# Refining a minibinder against the NUDIX enzyme YjhB

The starting design was a 76-residue minibinder whose N-terminal loop and first two helices lay against YjhB, a NUDIX-family ADP-ribose pyrophosphatase from Streptosporangiaceae. The loop reached target Arg5, Trp81 and Val116. Helix 1 ran from the target strands bearing Leu83 and Arg86 to the target loop spanning Leu27 to Pro33, while helix 2 faced target Leu25, Tyr34 and Ala115.

Target sequence: MTITRESARVLLIGADDRILLYRGLLLQVENPPYAWFTPGGGVDPGESLSQAAARELREELGHIVAPEELGTVVATSEGTWSLAGRRYASRDSYFLLRVDGLEVDTSGMDEDERAVTDRFEWWPADGLPGGDEPVVPRALGPLMERLIAGDLPATPVILPWHLLNDRGA

Starting binder: SIFLKGLEPKELLEVLRYIVTRAEEQELSEEDMKSLEFHFEKIYKKAKKREGEMTEEEKERLRNLRRRARKVFKGE

In silico complex, binder last:
């Protein structure tokens, strides 16, 4: 049986054209590397994608937005993974949000998020983390540059899945 | 992170195994080892609270993972 998971995430870009990412363990693989993720998380029952994204921004960052302020999904990434013999099919949906300034307030994070989150940092498009600590989603840099230039995609950009497995080939 | 939410005991055990195995197999800075230890301990506490849902095999696995963690993180 394959368990479906949907996540709503936010490309949160500041006035200086840096993106907010958090460092955490990529626990979907054995010997998990640290990686850098966009704010966001799982869609709860009864939520729209934008409702989930807005809730996650409040919880993770203390940042309040109405769901309609997030606009349309600008990118997606999807793939499969396994844990303890259970199969997952995941789809990550990304919204774009520009902010003039934001102080990260993690006081609203739940225990599960705290257990896997190290810290938040702002990164420039041409200096995103890499190497031993990859960014999720893949191909974020080119997408960021496009969005910063005001080139909003007419349909969501499909980004490569971050886990290397033969089923995605 | 959505990753831990909704995981079953067997999945929590596998996540703990992933963390301890990384610590055993990788040469990490002191800071990264302390960070892995922190994550292990937090997830271990979550698994321990759900110990009543575990089979005897899963409880034994949890004990073994704790032992491995003490060896790799504390030198015990």

All structures and binding effects described here came from computation, not experiment. Each candidate carried one or more binder substitutions and was compared with the incumbent, the best design up to that point.

## The N-terminal loop and the facing side of helix 2

The first candidate, Leu7→Phe, changed a loop residue that rested against target Leu83. It was predicted to be tolerated, and the starting design remained the incumbent. The ring kept Leu83 and also reached target Trp81, so there seemed to be room for a larger hydrophobic group but little reward for it.

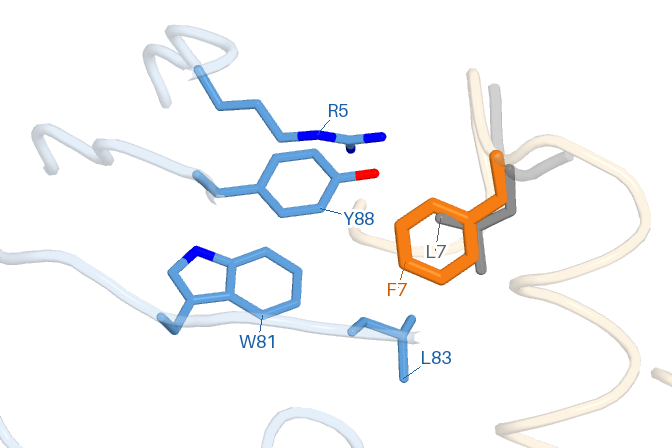
Leu7→Phe near target Trp81 and Leu83, with the old side chain in gray, the new one in orange and target residues in blue. These views use one predicted model apiece and draw its polar contacts as dashes; the discussion ignores those that don't recur across predictions.

His39→Trp replaced a helix 2 residue that touched target Leu25 and Val116 and hydrogen-bonded to the backbone of Ala115. The modelled interaction got much weaker. Tryptophan kept only Leu25, and binder Lys46 lost its salt bridge to target Asp112. The larger ring probably could not fit where histidine combined close contact with a hydrogen bond.

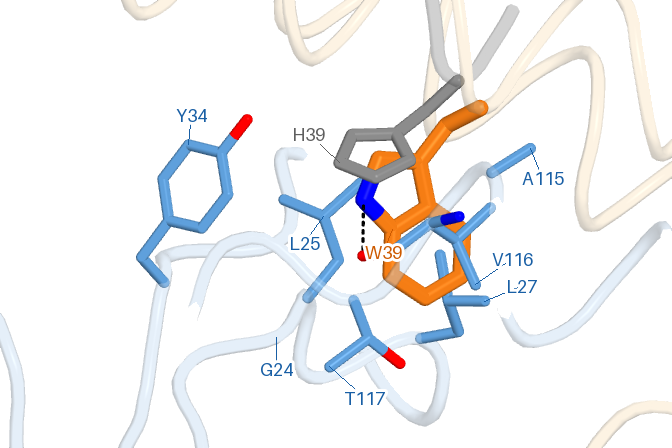
His39→Trp beside target Leu25, Ala115 and Val116.

Ser1→Phe/Phe3→Trp/Arg17→Lys/Arg22→Tyr spanned the loop and helix 1. Ser1 had only grazed the target, Phe3 had lain against target Leu27, Gln28, Trp81 and Leu83, Arg17 had paired with target Glu30, and Arg22 had hydrogen-bonded at target Asn31 and Pro32. The set was predicted to diminish binding sharply. Phe1 found target Phe37, but Trp3 lost Gln28, Lys17 held no steady contact and Tyr22 lacked the hydrogen bonds. No single substitution could be blamed.

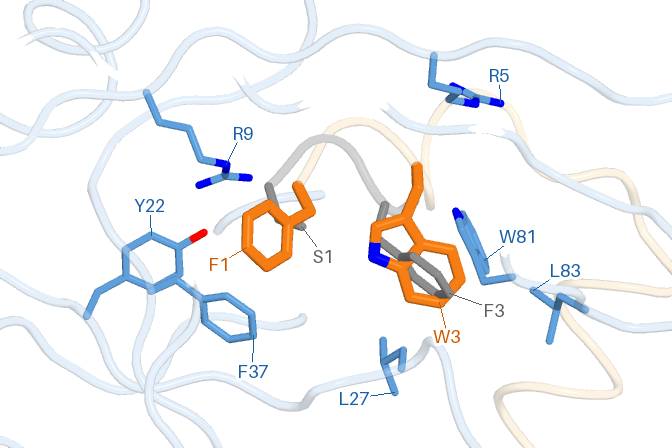
Ser1→Phe and Phe3→Trp among target Leu27, Phe37, Trp81 and Leu83.

In Leu4→Glu, the residue replaced had nestled against target Asp112 and Val116. This was predicted to be severely damaging. Glutamate found no stable partner, and binder Ile19, Arg22 and Lys42 lost contacts too. Swapping a hydrophobic anchor for a negative charge near an aspartate likely unsettled the wider interface.

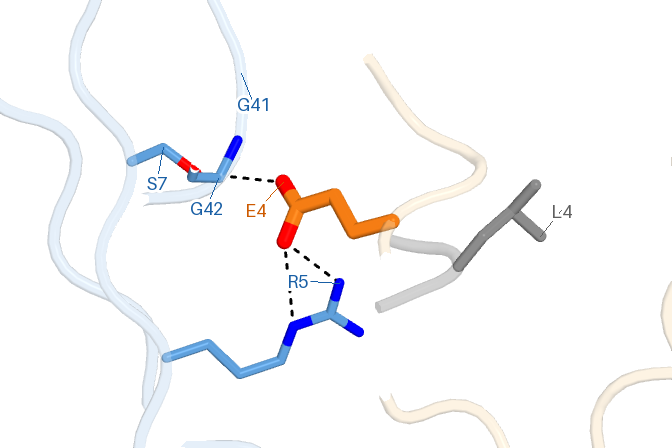
Leu4→Glu near target Arg5, Ser7, Gly41 and Gly42, with the old binder laid onto the new pose.

## Helix 1 and its neighbours

Glu11→Asp shortened a side chain that formed a salt bridge with target Arg86, hydrogen-bonded to Tyr88, and lay against both as well as Leu83. The modelled interaction became far weaker. Aspartate kept both polar links but lost the snug fit against Arg86 and Tyr88, while binder Lys5 came close to the like-charged target Arg55. Charge alone was apparently insufficient without glutamate's reach.

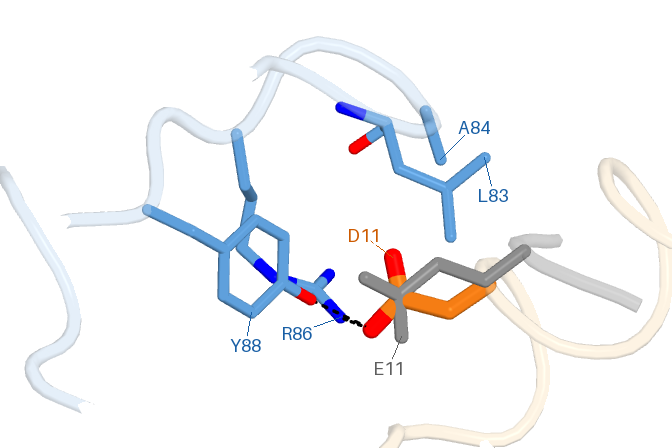
Glu11→Asp facing target Leu83, Arg86 and Tyr88.

Phe3→Gln/Ile19→Met/Leu36→Ile/Lys46→Asn altered Phe3 at the target's Leu27–Trp81 patch, Ile19 and Leu36 at target Leu25, and the Lys46 salt bridge to target Asp112. The combination was predicted to diminish binding. Gln3 left the patch, Met19 kept Leu25 but lost target Leu27, Ile36 scarcely met the target, and Asn46 offered Asp112 only a hydrogen bond. Reduced hydrophobic contact was a plausible cause, though the effects could not be separated.

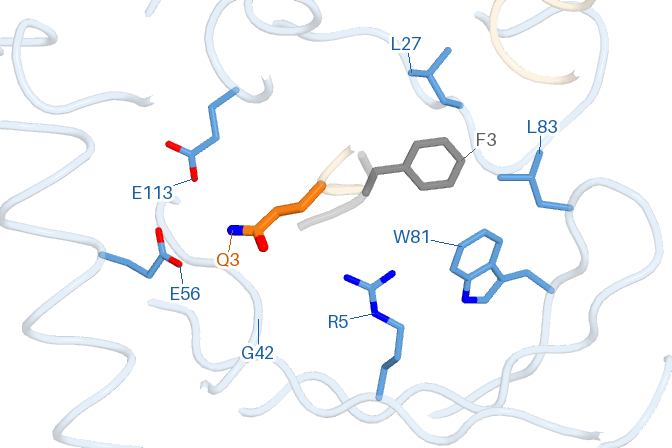
Phe3→Gln with target Arg5, Leu27, Gly42, Glu56, Trp81 and Leu83.

Arg17→Ala trimmed the side chain that paired with target Glu30. It was predicted to be damaging. Alanine made no lasting contact, and a new hydrogen bond from binder Gln26 to target Asn31 apparently did not make up for the salt bridge.

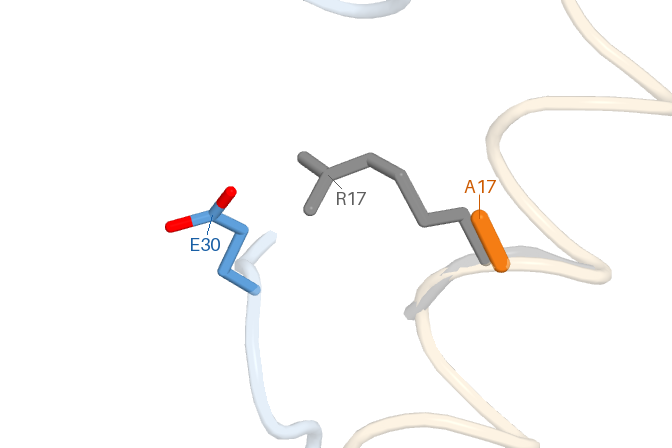
Arg17→Ala opposite target Glu30.

Glu11→Asn put a shorter, neutral amide in place of the acid that engaged target Arg86 and Tyr88. Predicted binding fell steeply. The candidate could not be placed on the target with confidence, so its contacts were uninformative, although losing both charge and length was a likely cause.

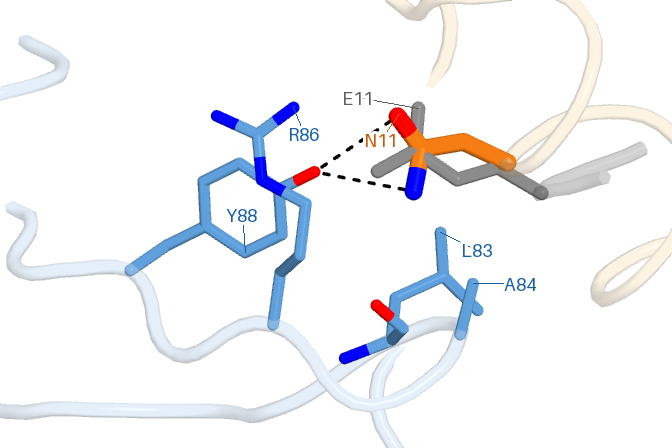
Glu11→Asn with target Leu83, Ala84, Arg86 and Tyr88.

On helix 2, Asp32→Glu lengthened a residue that bridged to target Arg23 and leaned on Tyr34. The modelled interaction was essentially unchanged. Glu32 held neither contact, suggesting that they were dispensable. Elsewhere, binder Ile2 took over from Phe3 at target Leu27, Gln28 and Trp81.

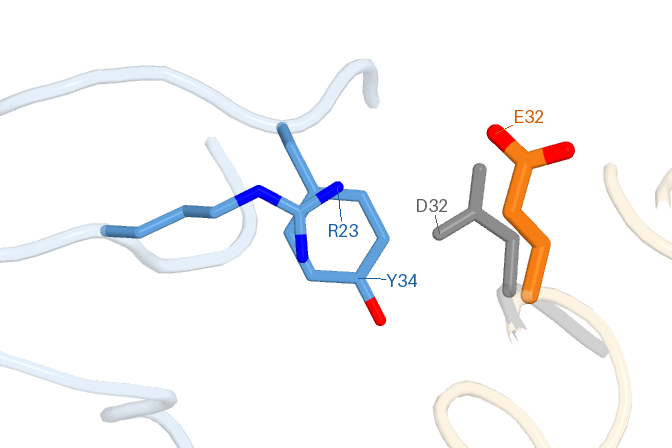
Asp32→Glu near target Arg23 and Tyr34.

Arg17→Leu exchanged the partner of target Glu30 for a sizeable hydrophobic residue. The modelled interaction weakened. Like alanine, leucine made no steady contact, which suggested that this position needed arginine's long, charged side chain rather than mere bulk.

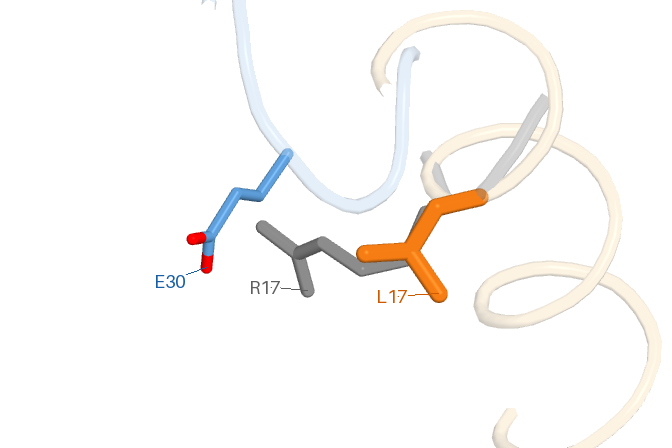
Arg17→Leu opposite target Glu30.

Tyr18→Arg replaced a ring that sat against target Val29, Glu30, Pro32 and Leu83. It was predicted to boost binding, and this candidate became the incumbent. Arginine gave up Leu83 but kept the other contacts, formed a salt bridge with Glu30 and hydrogen-bonded to the backbone of target Leu27 and Gln28. A flexible, positive hydrogen-bond donor probably suited this loop, with its acid and available carbonyls, better than a ring.

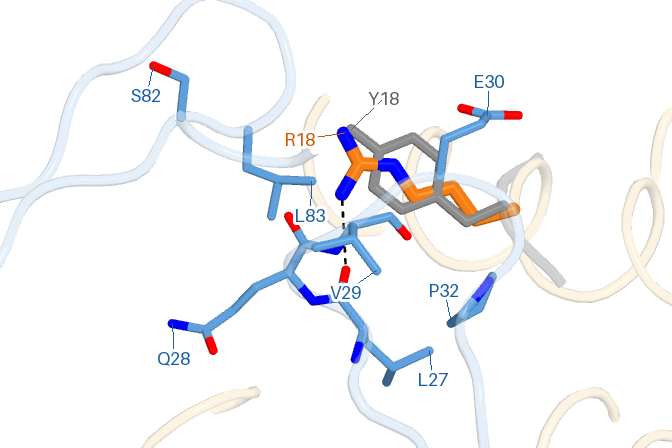
Tyr18→Arg along target Leu27, Gln28, Val29, Glu30 and Pro32.

## Polar positions around the interface

With Arg18 in place, Lys42→Arg altered a helix 2 residue touching target Ala115. It was predicted to be tolerated, without displacing the incumbent. Arginine added contact with target Arg114, but the nearness of two positive charges may have cancelled any gain.

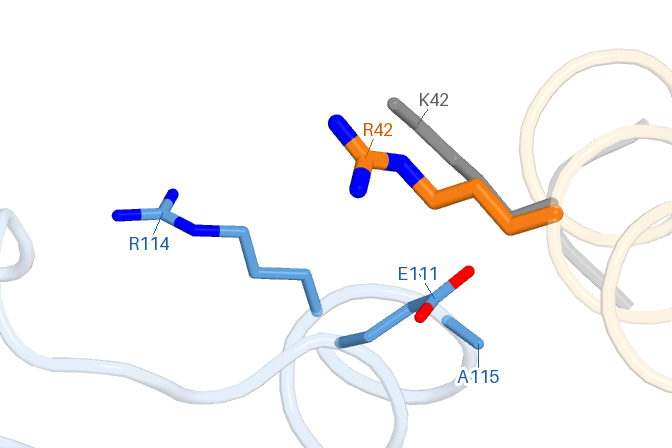
Lys42→Arg near target Glu111, Arg114 and Ala115.

Ser1→His changed a residue that, in the incumbent, hydrogen-bonded to target Glu56 and touched Glu113. Predicted binding stayed about level, and the substitution was not kept. Histidine settled against target Val116 instead, apparently trading one modest interaction for another.

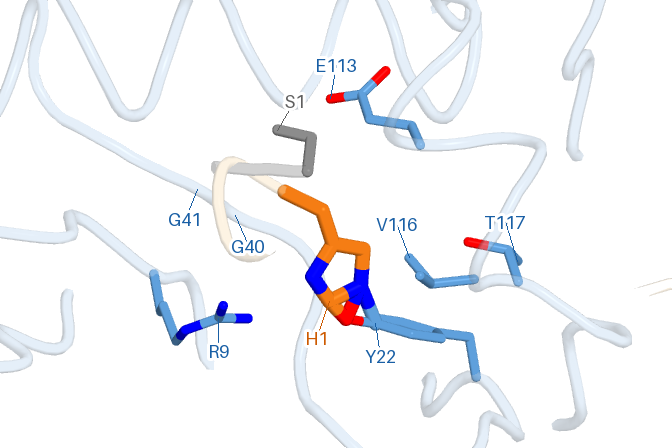
Ser1→His near target Glu113 and Val116.

Glu11→Asn was then made in the Arg18 background, where the glutamate touched target Ala84 as well as Leu83, Arg86 and Tyr88. It was predicted to be heavily damaging. Asparagine kept Leu83 and the Tyr88 hydrogen bond, but the salt bridge vanished and binder Lys10 lay close to the like-charged Arg86. Together with the aspartate result, this implied that both length and charge mattered.

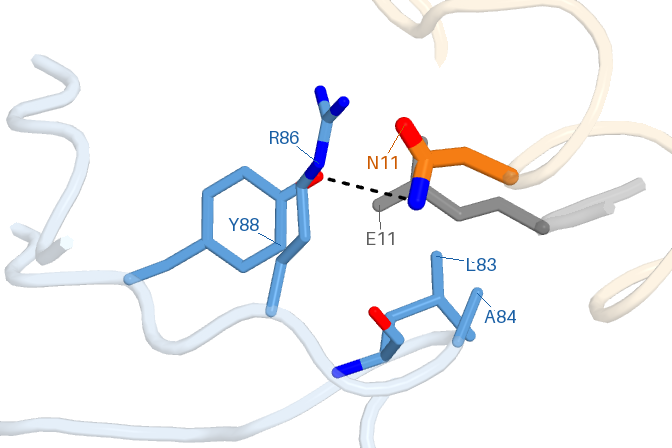
Glu11→Asn in the Arg18 background, facing target Leu83, Ala84, Arg86 and Tyr88.

Glu31→Gln neutralized a helix 2 residue that only brushed target Arg119. The modelled interaction hardly moved, and the incumbent stayed. Glutamine had no steady partner, as might be expected at a peripheral position.

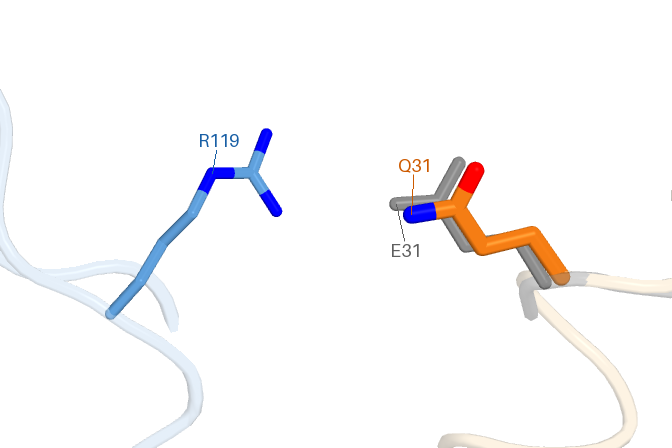
Glu31→Gln near target Arg119.

## The N-terminus and the Leu27–Trp81 patch

Ile2→Ser shrank a residue that touched target Gly42 and hydrogen-bonded through its backbone to target Arg5. The modelled interaction got stronger, making this the new incumbent. Ser2 lay against target Asp112 and Glu113, while the backbone of binder Ser1 hydrogen-bonded to target Gly42 and Glu56. A small polar residue probably let the chain's tip settle more closely into these acidic surroundings.

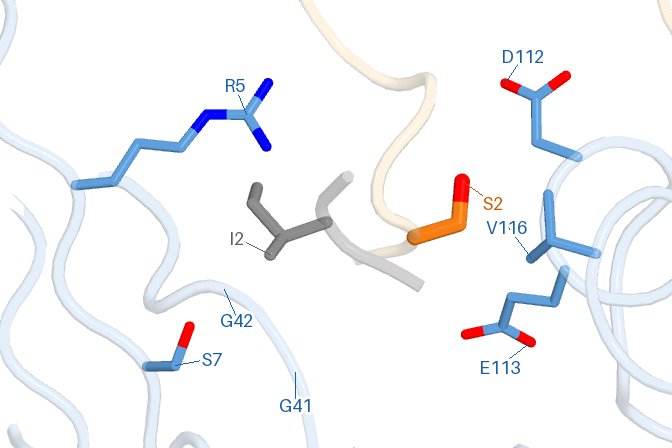
Ile2→Ser among target Arg5, Gly42, Asp112 and Glu113.

Phe3→Ile/Arg22→Tyr/Glu27→Ile/Lys42→Arg followed. Phe3 had covered target Leu27, Gln28 and Trp81, with a backbone hydrogen bond to Arg5. Arg22 had engaged target Asn31 and Pro32, Glu27 had lacked a steady partner, and Lys42 had touched target Ala115. The set was predicted to be advantageous and was carried forward whole.

Ile3 held the same patch and lay against Arg5, Tyr22 moved to target Pro33, binder Ile27 stayed out of contact, and Arg42 added target Arg114. Binder Lys5 exchanged its links to target Arg5 and Asp44 for contact with Asp112. This candidate alone could not show which substitution helped.

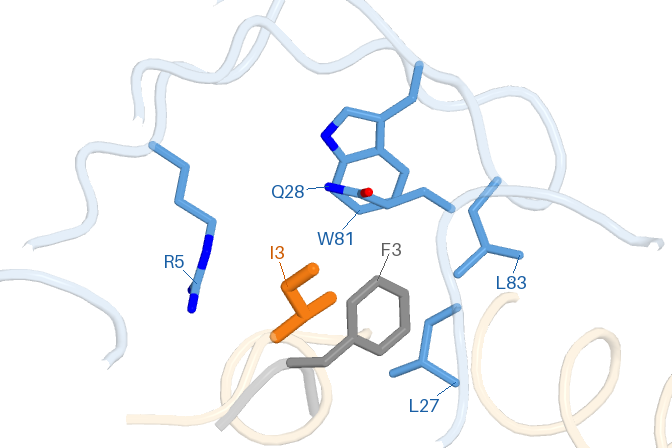
Phe3→Ile among target Arg5, Leu27, Gln28, Trp81 and Leu83.

Ile3→Phe reversed just the substitution lying against target Arg5, Leu27, Gln28 and Trp81. It was predicted to diminish binding, so Ile3 stayed. Phenylalanine reached target Leu83 and restored the salt bridges from binder Lys5 to target Asp44 and from binder Arg18 to target Glu30. Binder Ser1, however, lost its hydrogen bond to Arg5, and Lys5 left target Asp112. The contacts did not clearly explain the result, but the reversal indicated that isoleucine contributed in this background.

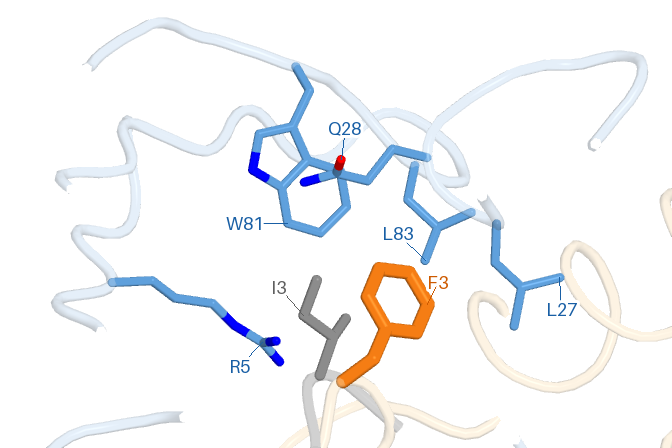
Ile3→Phe among target Arg5, Leu27, Gln28, Trp81 and Leu83.

## What the target asks of a binder

The best design carried Ile2→Ser/Phe3→Ile/Tyr18→Arg/Arg22→Tyr/Glu27→Ile/Lys42→Arg. It had a confidently modelled interface and was predicted to bind far better than the starting design.

Final binder: SSILKGLEPKELLEVLRRIVTYAEEQILSEEDMKSLEFHFERIYKKAKKREGEMTEEEKERLRNLRRRARKVFKGE

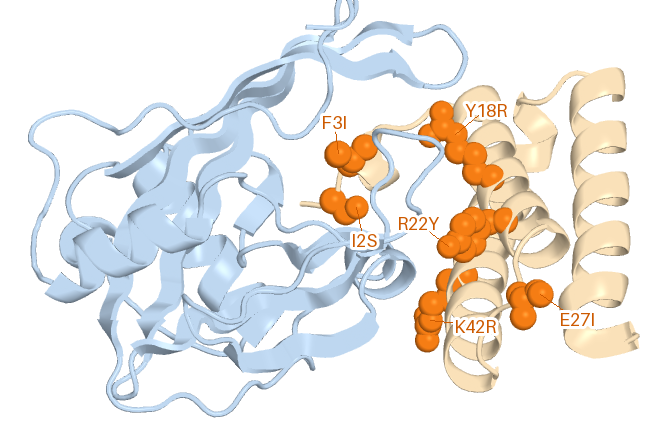
The final complex, with the target in pale blue, the binder in pale orange and side chains that differ from the start as orange spheres.

In the binder's loop, the predictions favored a small polar Ser2 beside target Asp112 and Glu113, a compact hydrophobic Ile3 on the Leu27–Trp81 patch, and Leu4 against target Val116. On helix 1, they favored a full-length Glu11 at target Arg86 and Tyr88, Arg17 paired with target Glu30, and Arg18 donating hydrogen bonds to the neighbouring loop backbone. On helix 2, they favored keeping His39 between target Leu25 and Ala115.

Binder positions 1, 7, 31, 32 and 42 accepted single substitutions with little predicted effect, while Tyr22 and Ile27 were never assessed alone. The changes to avoid, on these predictions, were an acid at binder position 4, a shorter or neutral residue at 11, a nonpolar residue at 17 and a ring as bulky as tryptophan at 39.